# Fitting a minibinder to a NADAR family protein

The target is a NADAR family protein, modelled with this sequence: MVLQFCDDEEEYGCFSNFSLHSFVLDGKIWSTGEHYYQAQKHTDHAYISESIRNVHAPGEAKKMAHHRNPRPDWEEDKDDVMRKVILAKFTQNTDLTDILLSTGSEVLVEDSPTDAYWGCGPDGDGENKLGRILMEVRSVIGLSQYWGPDILFNYYARDF

The starting design is an 80-residue minibinder: MKSLEELKEEIKKAENDKEVKKVLEELVEYTGIPSKKRKKYLKKAKKPKSEVIGFFIDPLKNVSEDVDPEGVVKLLFMAL

Backbone model:
């Protein structure tokens, strides 16, 4: 079975990076997954990445990030950045943990006609990397005793 | 190359950090991650936890075409 999701207020809109679900990562509070994802494009310029973190809406974070080229190694890192976002968001928000687990073994697909990498693309045959990462996290997130905020927060805080 | 079932039994029997790290190395090798990348991940595993490693073996047994085994290993290293 395939479960399609998109950025709206329906039951599975929380799978979108735009959803208003905060988390702690890198010792800082992030308003949405989109804020973190877009800020990571510019970690070679701390002022820019911090400005992106502090904007009000995820759409503003995306626009601000697009004003400059991302760091040179961004394309090889972006999947792992998304993994960090999804893991932090869904382990630190227990209602989201429950929603993700409730999807069982369904194939999760981001219904994004304009994004063929993260979503299904215009023809429905996109890479769906966001859906694939959600399913990766779903496969391990039931280990809740190992995924609490202290594990992720302490791990990344130690690397500073 | 050892099977995931064999690695699961080995991690249960591991008695020290050296044995735990050996199972972790074999698990990462199982996924087909290139050697340079494997060394980078393994350096991050400063305090390998046999219990955590053991729990990640079951997700790897049940991956589908839609769940990348390397992705699951990357999540493991975020937990270690």
């Amino acid at each position: 079975m395939v479960l399609q999701f998109c950025d709206d207020e329906e039951e599975y809109g929380c799978f979108s990076n735009f959803s208003l679900h905060s988390f702690v990562l890198d010792g800082k509070i992030w308003s949405t997954g989109e804020h973190y994802y877009q800020a990571q494009k510019h970690t070679d310029h701390a002022y820019i990445s911090e400005s992106i973190r502090n904007v009000h809406a995820p759409g503003e974070a995306k626009k601000m990030a697009h004003h400059r080229n991302p760091r040179p190694d961004w394309e090889e890192d972006k999947d792992d950045v998304m993994r960090k976002v999804i893991l932090a968001k869904f382990t630190q928000n227990t209602d989201l943990t429950d929603i993700l687990l409730s999807t069982g073994s369904e194939v999760l697909v981001e219904d994004s006609p304009t994004d063929a990498y993260w979503g299904c693309g215009p023809d429905g045959d996109g890479e769906n990397k966001l859906g694939r990462i959600l399913m990766e996290v779903r496969s391990v997130i039931g280990l809740s005793q190992y995924w609490g905020p202290d594990i992720l927060f302490n791990y990344y805080a130690r690397d500073f | 190359m050892k099977s995931l079932e064999e690695l699961k039994e080995e991690i249960k029997k591991a008695e020290n950090d050296k044995e735990v790290k050996k199972v972790l190395e074999e698990l990462v090798e199982y996924t087909g991650i290139p050697s340079k990348k494997r060394k980078k991940y393994l350096k991050k595993a400063k305090k390998p936890k046999s219990e955590v490693i053991g729990f990640f073996i079951d997700p790897l047994k049940n991956v589908s075409e839609d769940v990348d085994p390397e992705g699951v290993v990357k999540l493991l290293f975020m937990a270690l």

The binder sits against a mostly helical surface. Phe55, Phe56 and Pro59 in its fourth helix cover a patch around target Val140 and Leu143, and Val67 in the following loop rests on target Met135 and Glu136. From the fifth helix, Leu75 and Met78 both reach target Leu87, while Lys74 forms a salt bridge with target Asp80.

All structures and binding effects here are computed, not measured. Each trial makes one or more replacements in the best design so far, called the reference.

## 1. L75V

When L75V is introduced into the reference, predicted binding weakens. Binder Leu75 nestles among target Leu87, Glu136, Val137 and Val140, whereas the variant cannot be placed reliably. Valine is also hydrophobic, but probably too short to span these residues. Leucine stays.

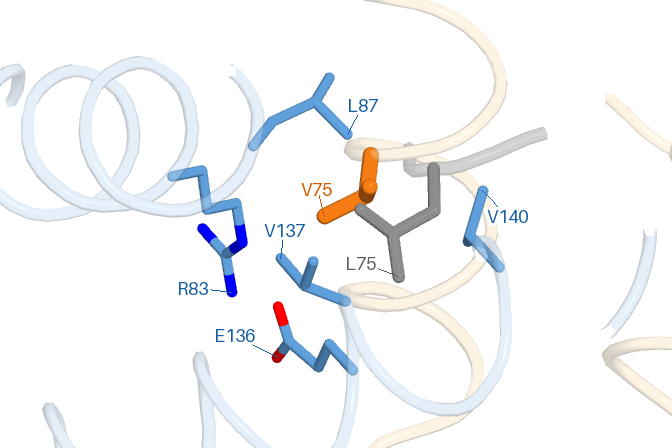
L75V, with the old side chain in gray, the new one in orange, and target residues including Leu87, Val137 and Val140 in blue. In every panel, a dashed line is a polar contact in that particular model; the text follows the consensus of the predictions, so the two can differ.

## 2. K44Q, D66E and M78T

Together, K44Q, D66E and M78T are predicted to weaken binding. In the reference, Lys44 has no lasting contact, Asp66 touches target Val107 and Met135, and Met78 lies against target Arg83, Lys84 and Leu87. The variant's position is uncertain. Shortening residue 78 may cost packing, but the replacements cannot be judged separately, and all are dropped.

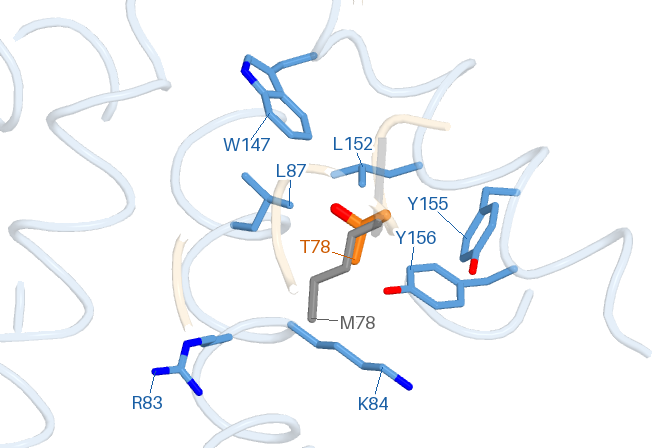
M78T overlaid on the earlier pose, near target Arg83, Lys84 and Leu87.

## 3. V67R

Introducing V67R sharply lowers the binder's predicted affinity. Its Val67 rests on target Met135 and Glu136. Arginine could in principle pair with that glutamate, yet no dependable pose emerges, suggesting that the loop needs a compact, nonpolar side chain here. Valine remains.

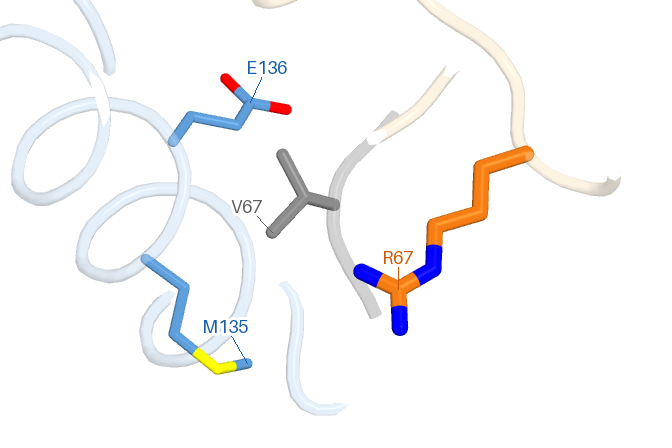
V67R overlaid on the earlier pose, beside target Met135 and Glu136.

## 4. M78E

The M78E variant has far lower computed affinity than the reference. Target Arg83 and Lys84 might seem good partners for glutamate, but the variant finds no convincing placement. Binder Met78, which is retained, probably uses their hydrocarbon stems and target Leu87 as a greasy surface, where burying a charge would be costly.

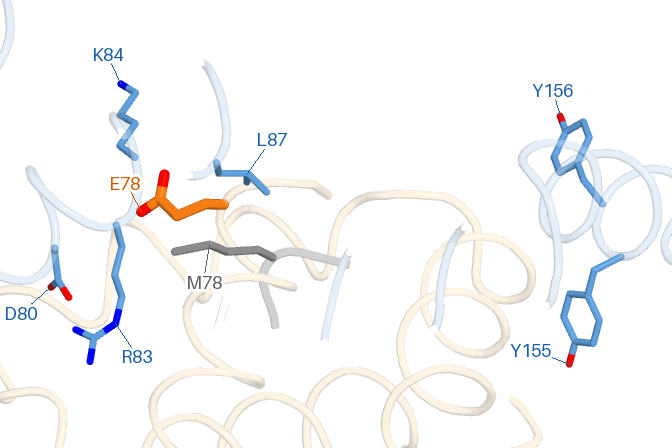
M78E with target Asp80, Arg83, Lys84 and Leu87.

## 5. P59V

Introducing P59V greatly increases predicted affinity. Binder Val59 keeps proline's contacts with target Ser139 and Val140 and adds Leu143. The pose shifts too, bringing binder Phe55 onto target Val140 and Ser144. Valine offers compact hydrophobic packing and restores the backbone NH that helices use for hydrogen bonding, either of which may help. This variant becomes the reference.

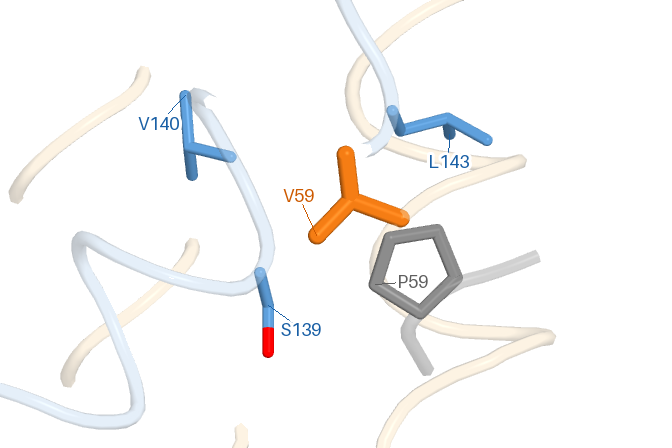
P59V with target Ser139, Val140 and Leu143.

## 6. A79I

With A79I added to the reference, modelled binding improves. Binder Ala79 touches target Tyr155 and makes a backbone hydrogen bond to Asn154. Isoleucine keeps the tyrosine contact, reaches target Leu87, and bonds through its backbone to target Arg158 instead. The extra nonpolar packing seems to outweigh losing the salt bridge between binder Lys74 and target Asp80. A79I is carried forward.

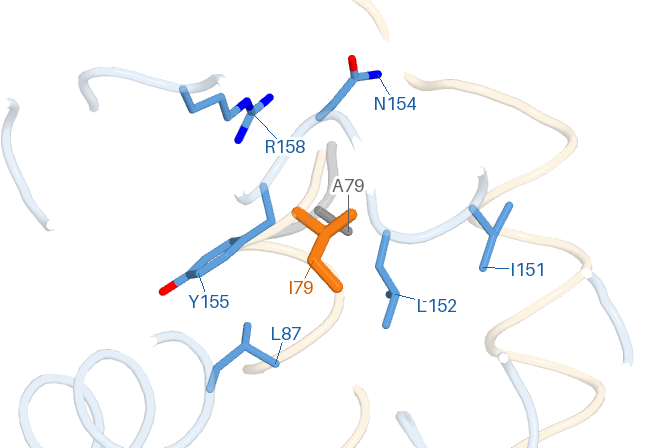
A79I with target Leu87, Asn154, Tyr155 and Arg158.

## 7. M78F

M78F is predicted to weaken binding severely. Binder Met78 now lies along target Asp80, Arg83 and Lys84, whereas phenylalanine meets Lys84 and Leu87. Binder Leu80 also loses its backbone hydrogen bond to target Arg158. In this setting, the rigid ring may disturb how the helix end sits. The reference stands.

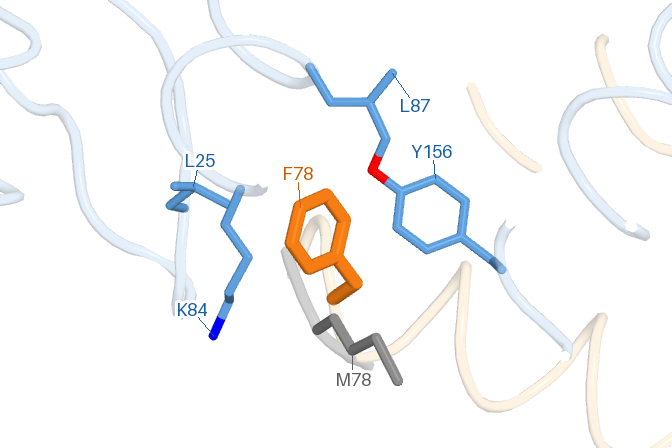
M78F near target Lys84 and Leu87, with the old binder overlaid on the new pose.

## 8. E51M, V52M and D68N

Introducing E51M, V52M and D68N lowers expected affinity. Both methionines touch target Ile151, with binder Met51 newly reaching target Trp147 and binder Met52 reaching target Tyr155. D68N removes a negative charge close to target Glu136. These changes look helpful and do not explain the result, although binder Leu80 again loses its bond to target Arg158. None is kept.

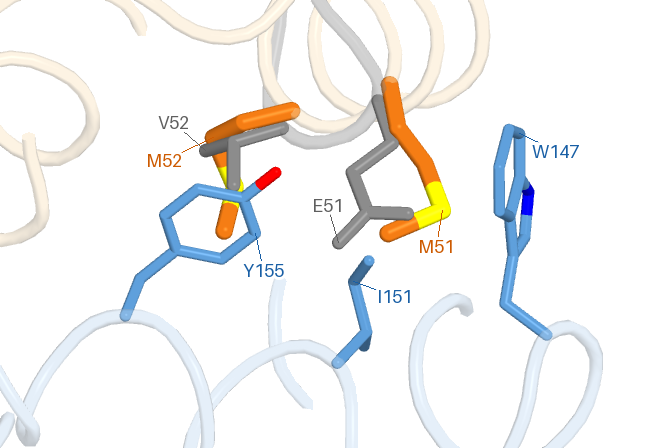
E51M and V52M with target Trp147, Ile151 and Tyr155.

## 9. V63Y

For V63Y, computed affinity falls below that of the reference. Binder Val63 only grazes target Ser139, and the larger tyrosine finds no lasting partner. Binder Lys74 regains its salt bridge to target Asp80, while binder Lys40 loses one to target Asp77. This trade offers no clear explanation, and valine stays.

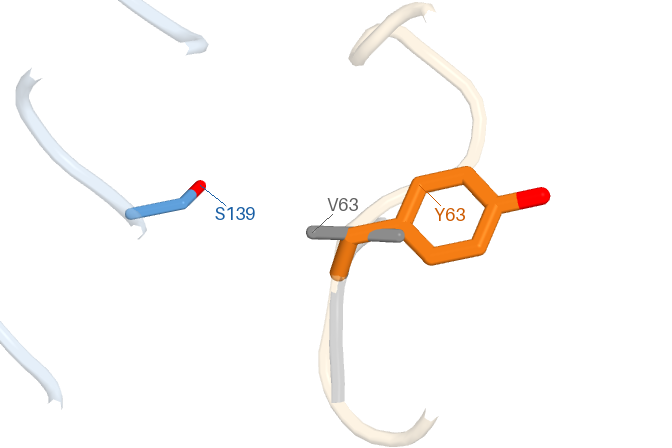
V63Y beside target Ser139.

## 10. G54L, F55H and M78F

Introducing G54L, F55H and M78F decreases predicted affinity. Binder Leu54 makes no stable contact, while Phe78 spreads over a broad patch extending to target Tyr155 and Phe160. At binder position 55, histidine keeps target Leu143 and picks up Tyr146, but gives up Val140, Ser144, Trp147 and Ile151. That loss is a plausible cause, though it is not isolated here. The set is discarded.

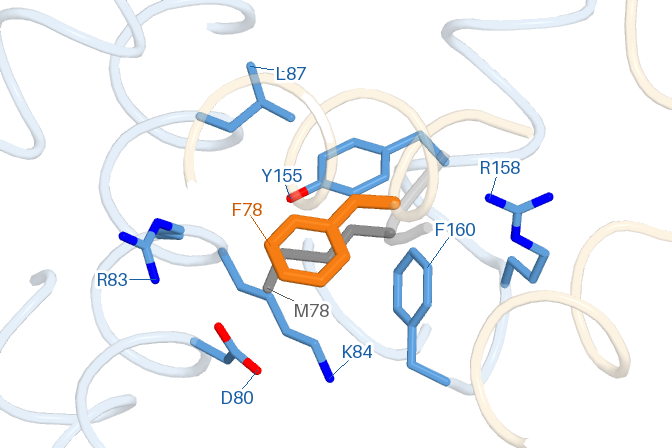
M78F with target Arg83, Lys84, Leu87, Tyr155 and Phe160.

## 11. S35K, G54L and M78F

When S35K, G54L and M78F enter the reference together, predicted binding improves. Binder Leu54 leans on target Trp147, which glycine only brushes, and binder Tyr41 gains packing against target Asp80. Binder Phe78 preserves methionine's contacts with target Asp80, Arg83 and Lys84, while position 35 still has no regular partner.

Since M78F alone does badly, its effect appears to depend on the rest of the binder. No single replacement can take the credit, and all three are carried forward.

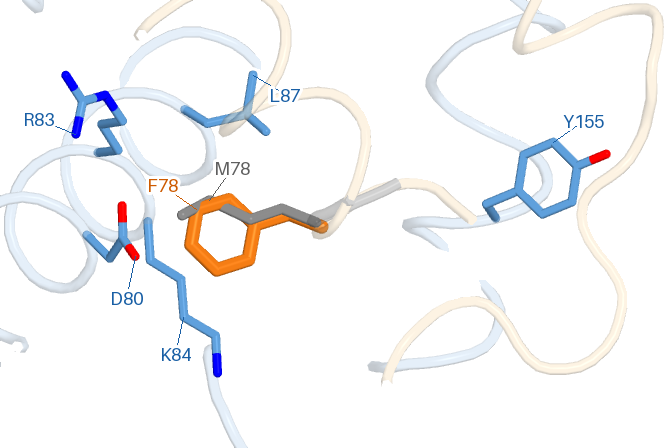
M78F with target Asp80, Arg83, Lys84, Leu87 and Tyr155.

## 12. F55H

On its own, F55H is predicted to weaken binding greatly. Binder Phe55 sits among target Val140, Leu143, Ser144, Trp147 and Ile151. Histidine hydrogen-bonds to the backbone of target Val140 and touches Leu143, Tyr146 and Trp147, but binder Leu54 comes off that tryptophan. A smaller, polar ring seems a poor fit for this largely hydrophobic pocket, so phenylalanine stays.

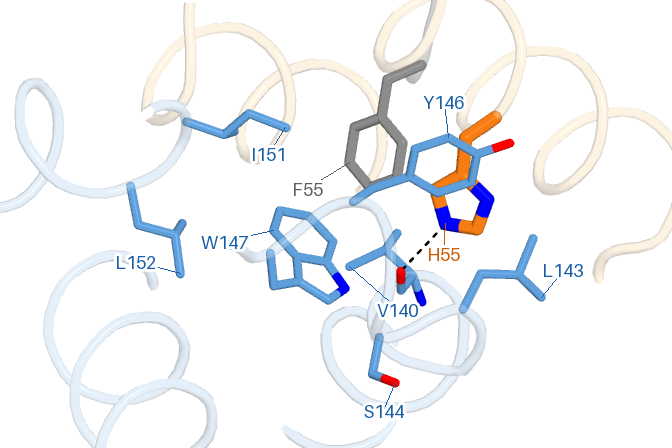
F55H with target Val140, Leu143, Tyr146 and Trp147.

## 13. F77L

Introducing F77L lowers modelled affinity. Neither side chain consistently touches the target, yet binder Asp66 parts from target Val107, and binder Val72 from target Glu136. The phenylalanine may support the binder's own fold, although the contacts cannot establish that. It is retained.

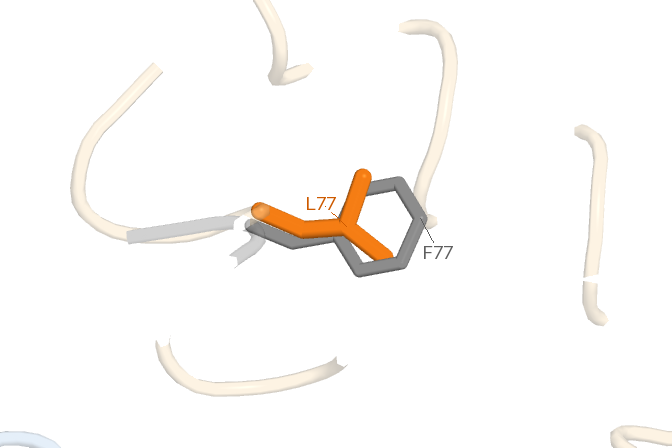
F77L, with no target residue close enough to draw.

## 14. V59Y

The V59Y variant has much lower predicted affinity than the reference. Binder Val59 fits against target Ser139, Val140 and Leu143, and tyrosine holds none of them. Binder Tyr41 and Leu54 also lose their respective grips on target Asp80 and Trp147. The ring is probably too bulky for this spot, and valine remains.

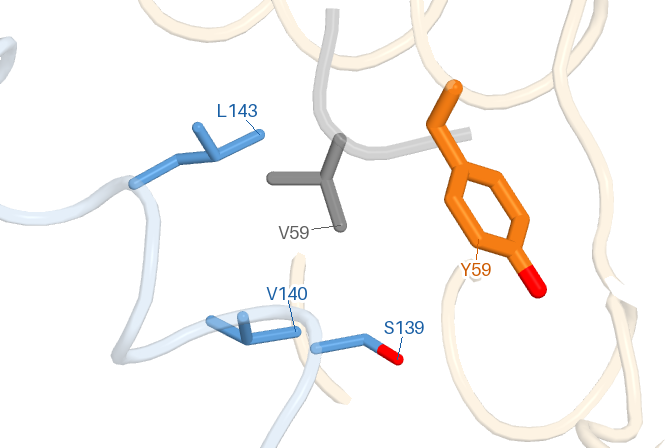
V59Y with target Ser139, Val140 and Leu143.

## 15. Y41N, V59Y and V72I

Introducing Y41N, V59Y and V72I steeply decreases computed affinity. In the reference, Tyr41 hydrogen-bonds to target Asp80, Val59 covers the patch around target Val140, and Val72 touches target Glu136. The variant has no trustworthy pose. V59Y could account for the drop by itself, leaving the other effects unknown. All are dropped.

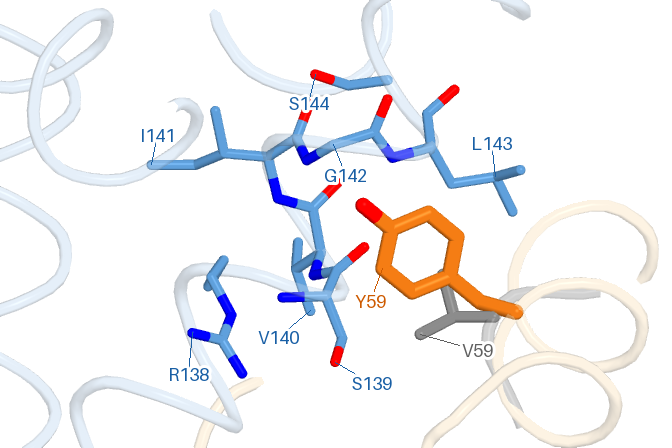
V59Y overlaid on the earlier pose, near target Ser139, Val140 and Leu143.

## 16. Y41K

With Y41K in the reference, predicted binding is weaker. Binder Tyr41 both hydrogen-bonds to target Asp80 and lies against it. Lysine forms a salt bridge there instead, but binder Lys40 loses its bridge to target Asp77, and binder Val72 leaves target Glu136. The new charge pair apparently fails to repay those losses, so tyrosine is kept.

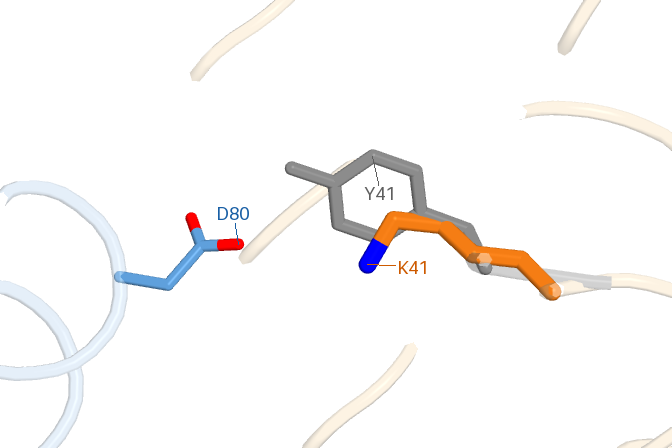
Y41K beside target Asp80.

## 17. V72E

V72E is predicted to weaken binding sharply. Binder Val72 rests against target Glu136, so the replacement would put like charges side by side, with binder Asp68 already close to the same glutamate. Repulsion is a likely cause, though the variant yields no reliable pose to inspect. Valine stays.

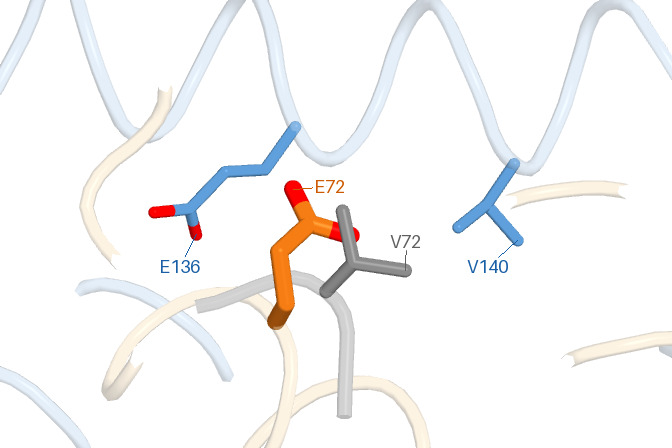
V72E overlaid on the earlier pose, near target Glu136 and Val140.

## 18. L54P

Introducing L54P greatly lowers expected affinity. Binder position 54 loses its packing on target Trp147, and a new hydrogen bond from binder Asp58 to that tryptophan does not appear to compensate. Proline may also distort the helix just before binder Phe55. Leucine remains.

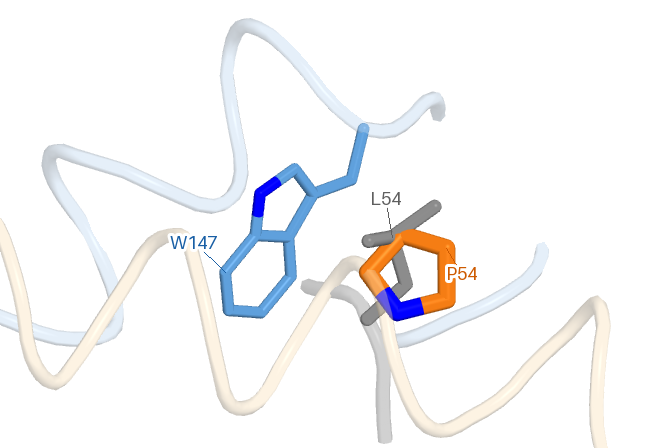
L54P beside target Trp147.

## 19. F55Y

For F55Y, predicted affinity is lower than for the reference. Binder Tyr55 keeps all of phenylalanine's packing partners, adds target Leu152, and hydrogen-bonds to the backbone of target Val140 and Ser144. The contacts alone do not explain the decline, but stripping water from the hydroxyl may cost more than the new bonds return. The replacement is not kept.

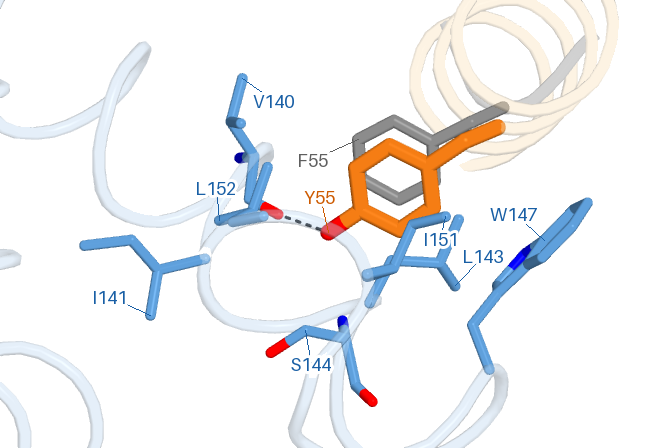
F55Y with target Val140, Ser144, Trp147 and Leu152.

## The final design and what the target wants

The best design comes from trial 11. It carries S35K, G54L, P59V, M78F and A79I, has a confidently modelled interface, and is predicted to bind far better than the start.

Its sequence is: MKSLEELKEEIKKAENDKEVKKVLEELVEYTGIPKKKRKKYLKKAKKPKSEVILFFIDVLKNVSEDVDPEGVVKLLFFIL

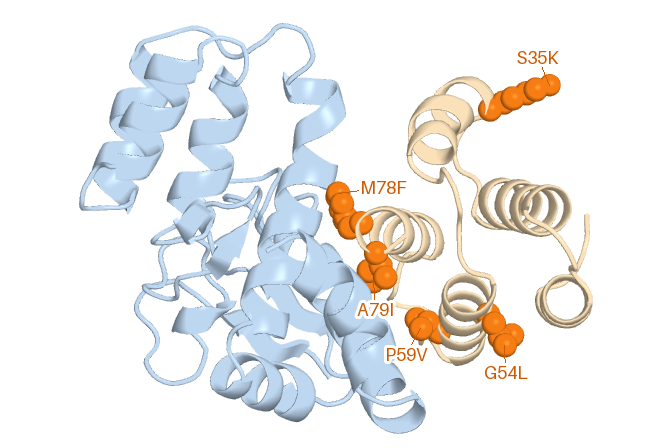
The final complex, with the target in pale blue, the binder in pale orange, and side chains that differ from the start as orange spheres.

The predictions favor nonpolar side chains of well-matched size. On the binder's fourth helix, that means phenylalanine at 55, in the pocket lined by target Val140, Leu143, Trp147 and Ile151, and a compact valine at 59. Leucine at 54 adds cover for target Trp147. On the fifth helix, leucine at 75 and isoleucine at 79 are long enough to reach target Leu87.

Even near the target's charges, the predictions often favor packing. Binder Val67 and Val72 lie against target Glu136, and tyrosine at 41 suits target Asp80 better than lysine does, with binder Lys40 supplying salt bridges alongside. Binder position 78 needs a large nonpolar side chain against target Arg83 and Lys84: methionine, or phenylalanine when accompanied by S35K and G54L.

In the binder, the predictions argue against arginine at 67, glutamate at 72 or 78, proline at 54 or 59, a bulky ring at 59 and more polar rings at 55, even when those rings add hydrogen bonds.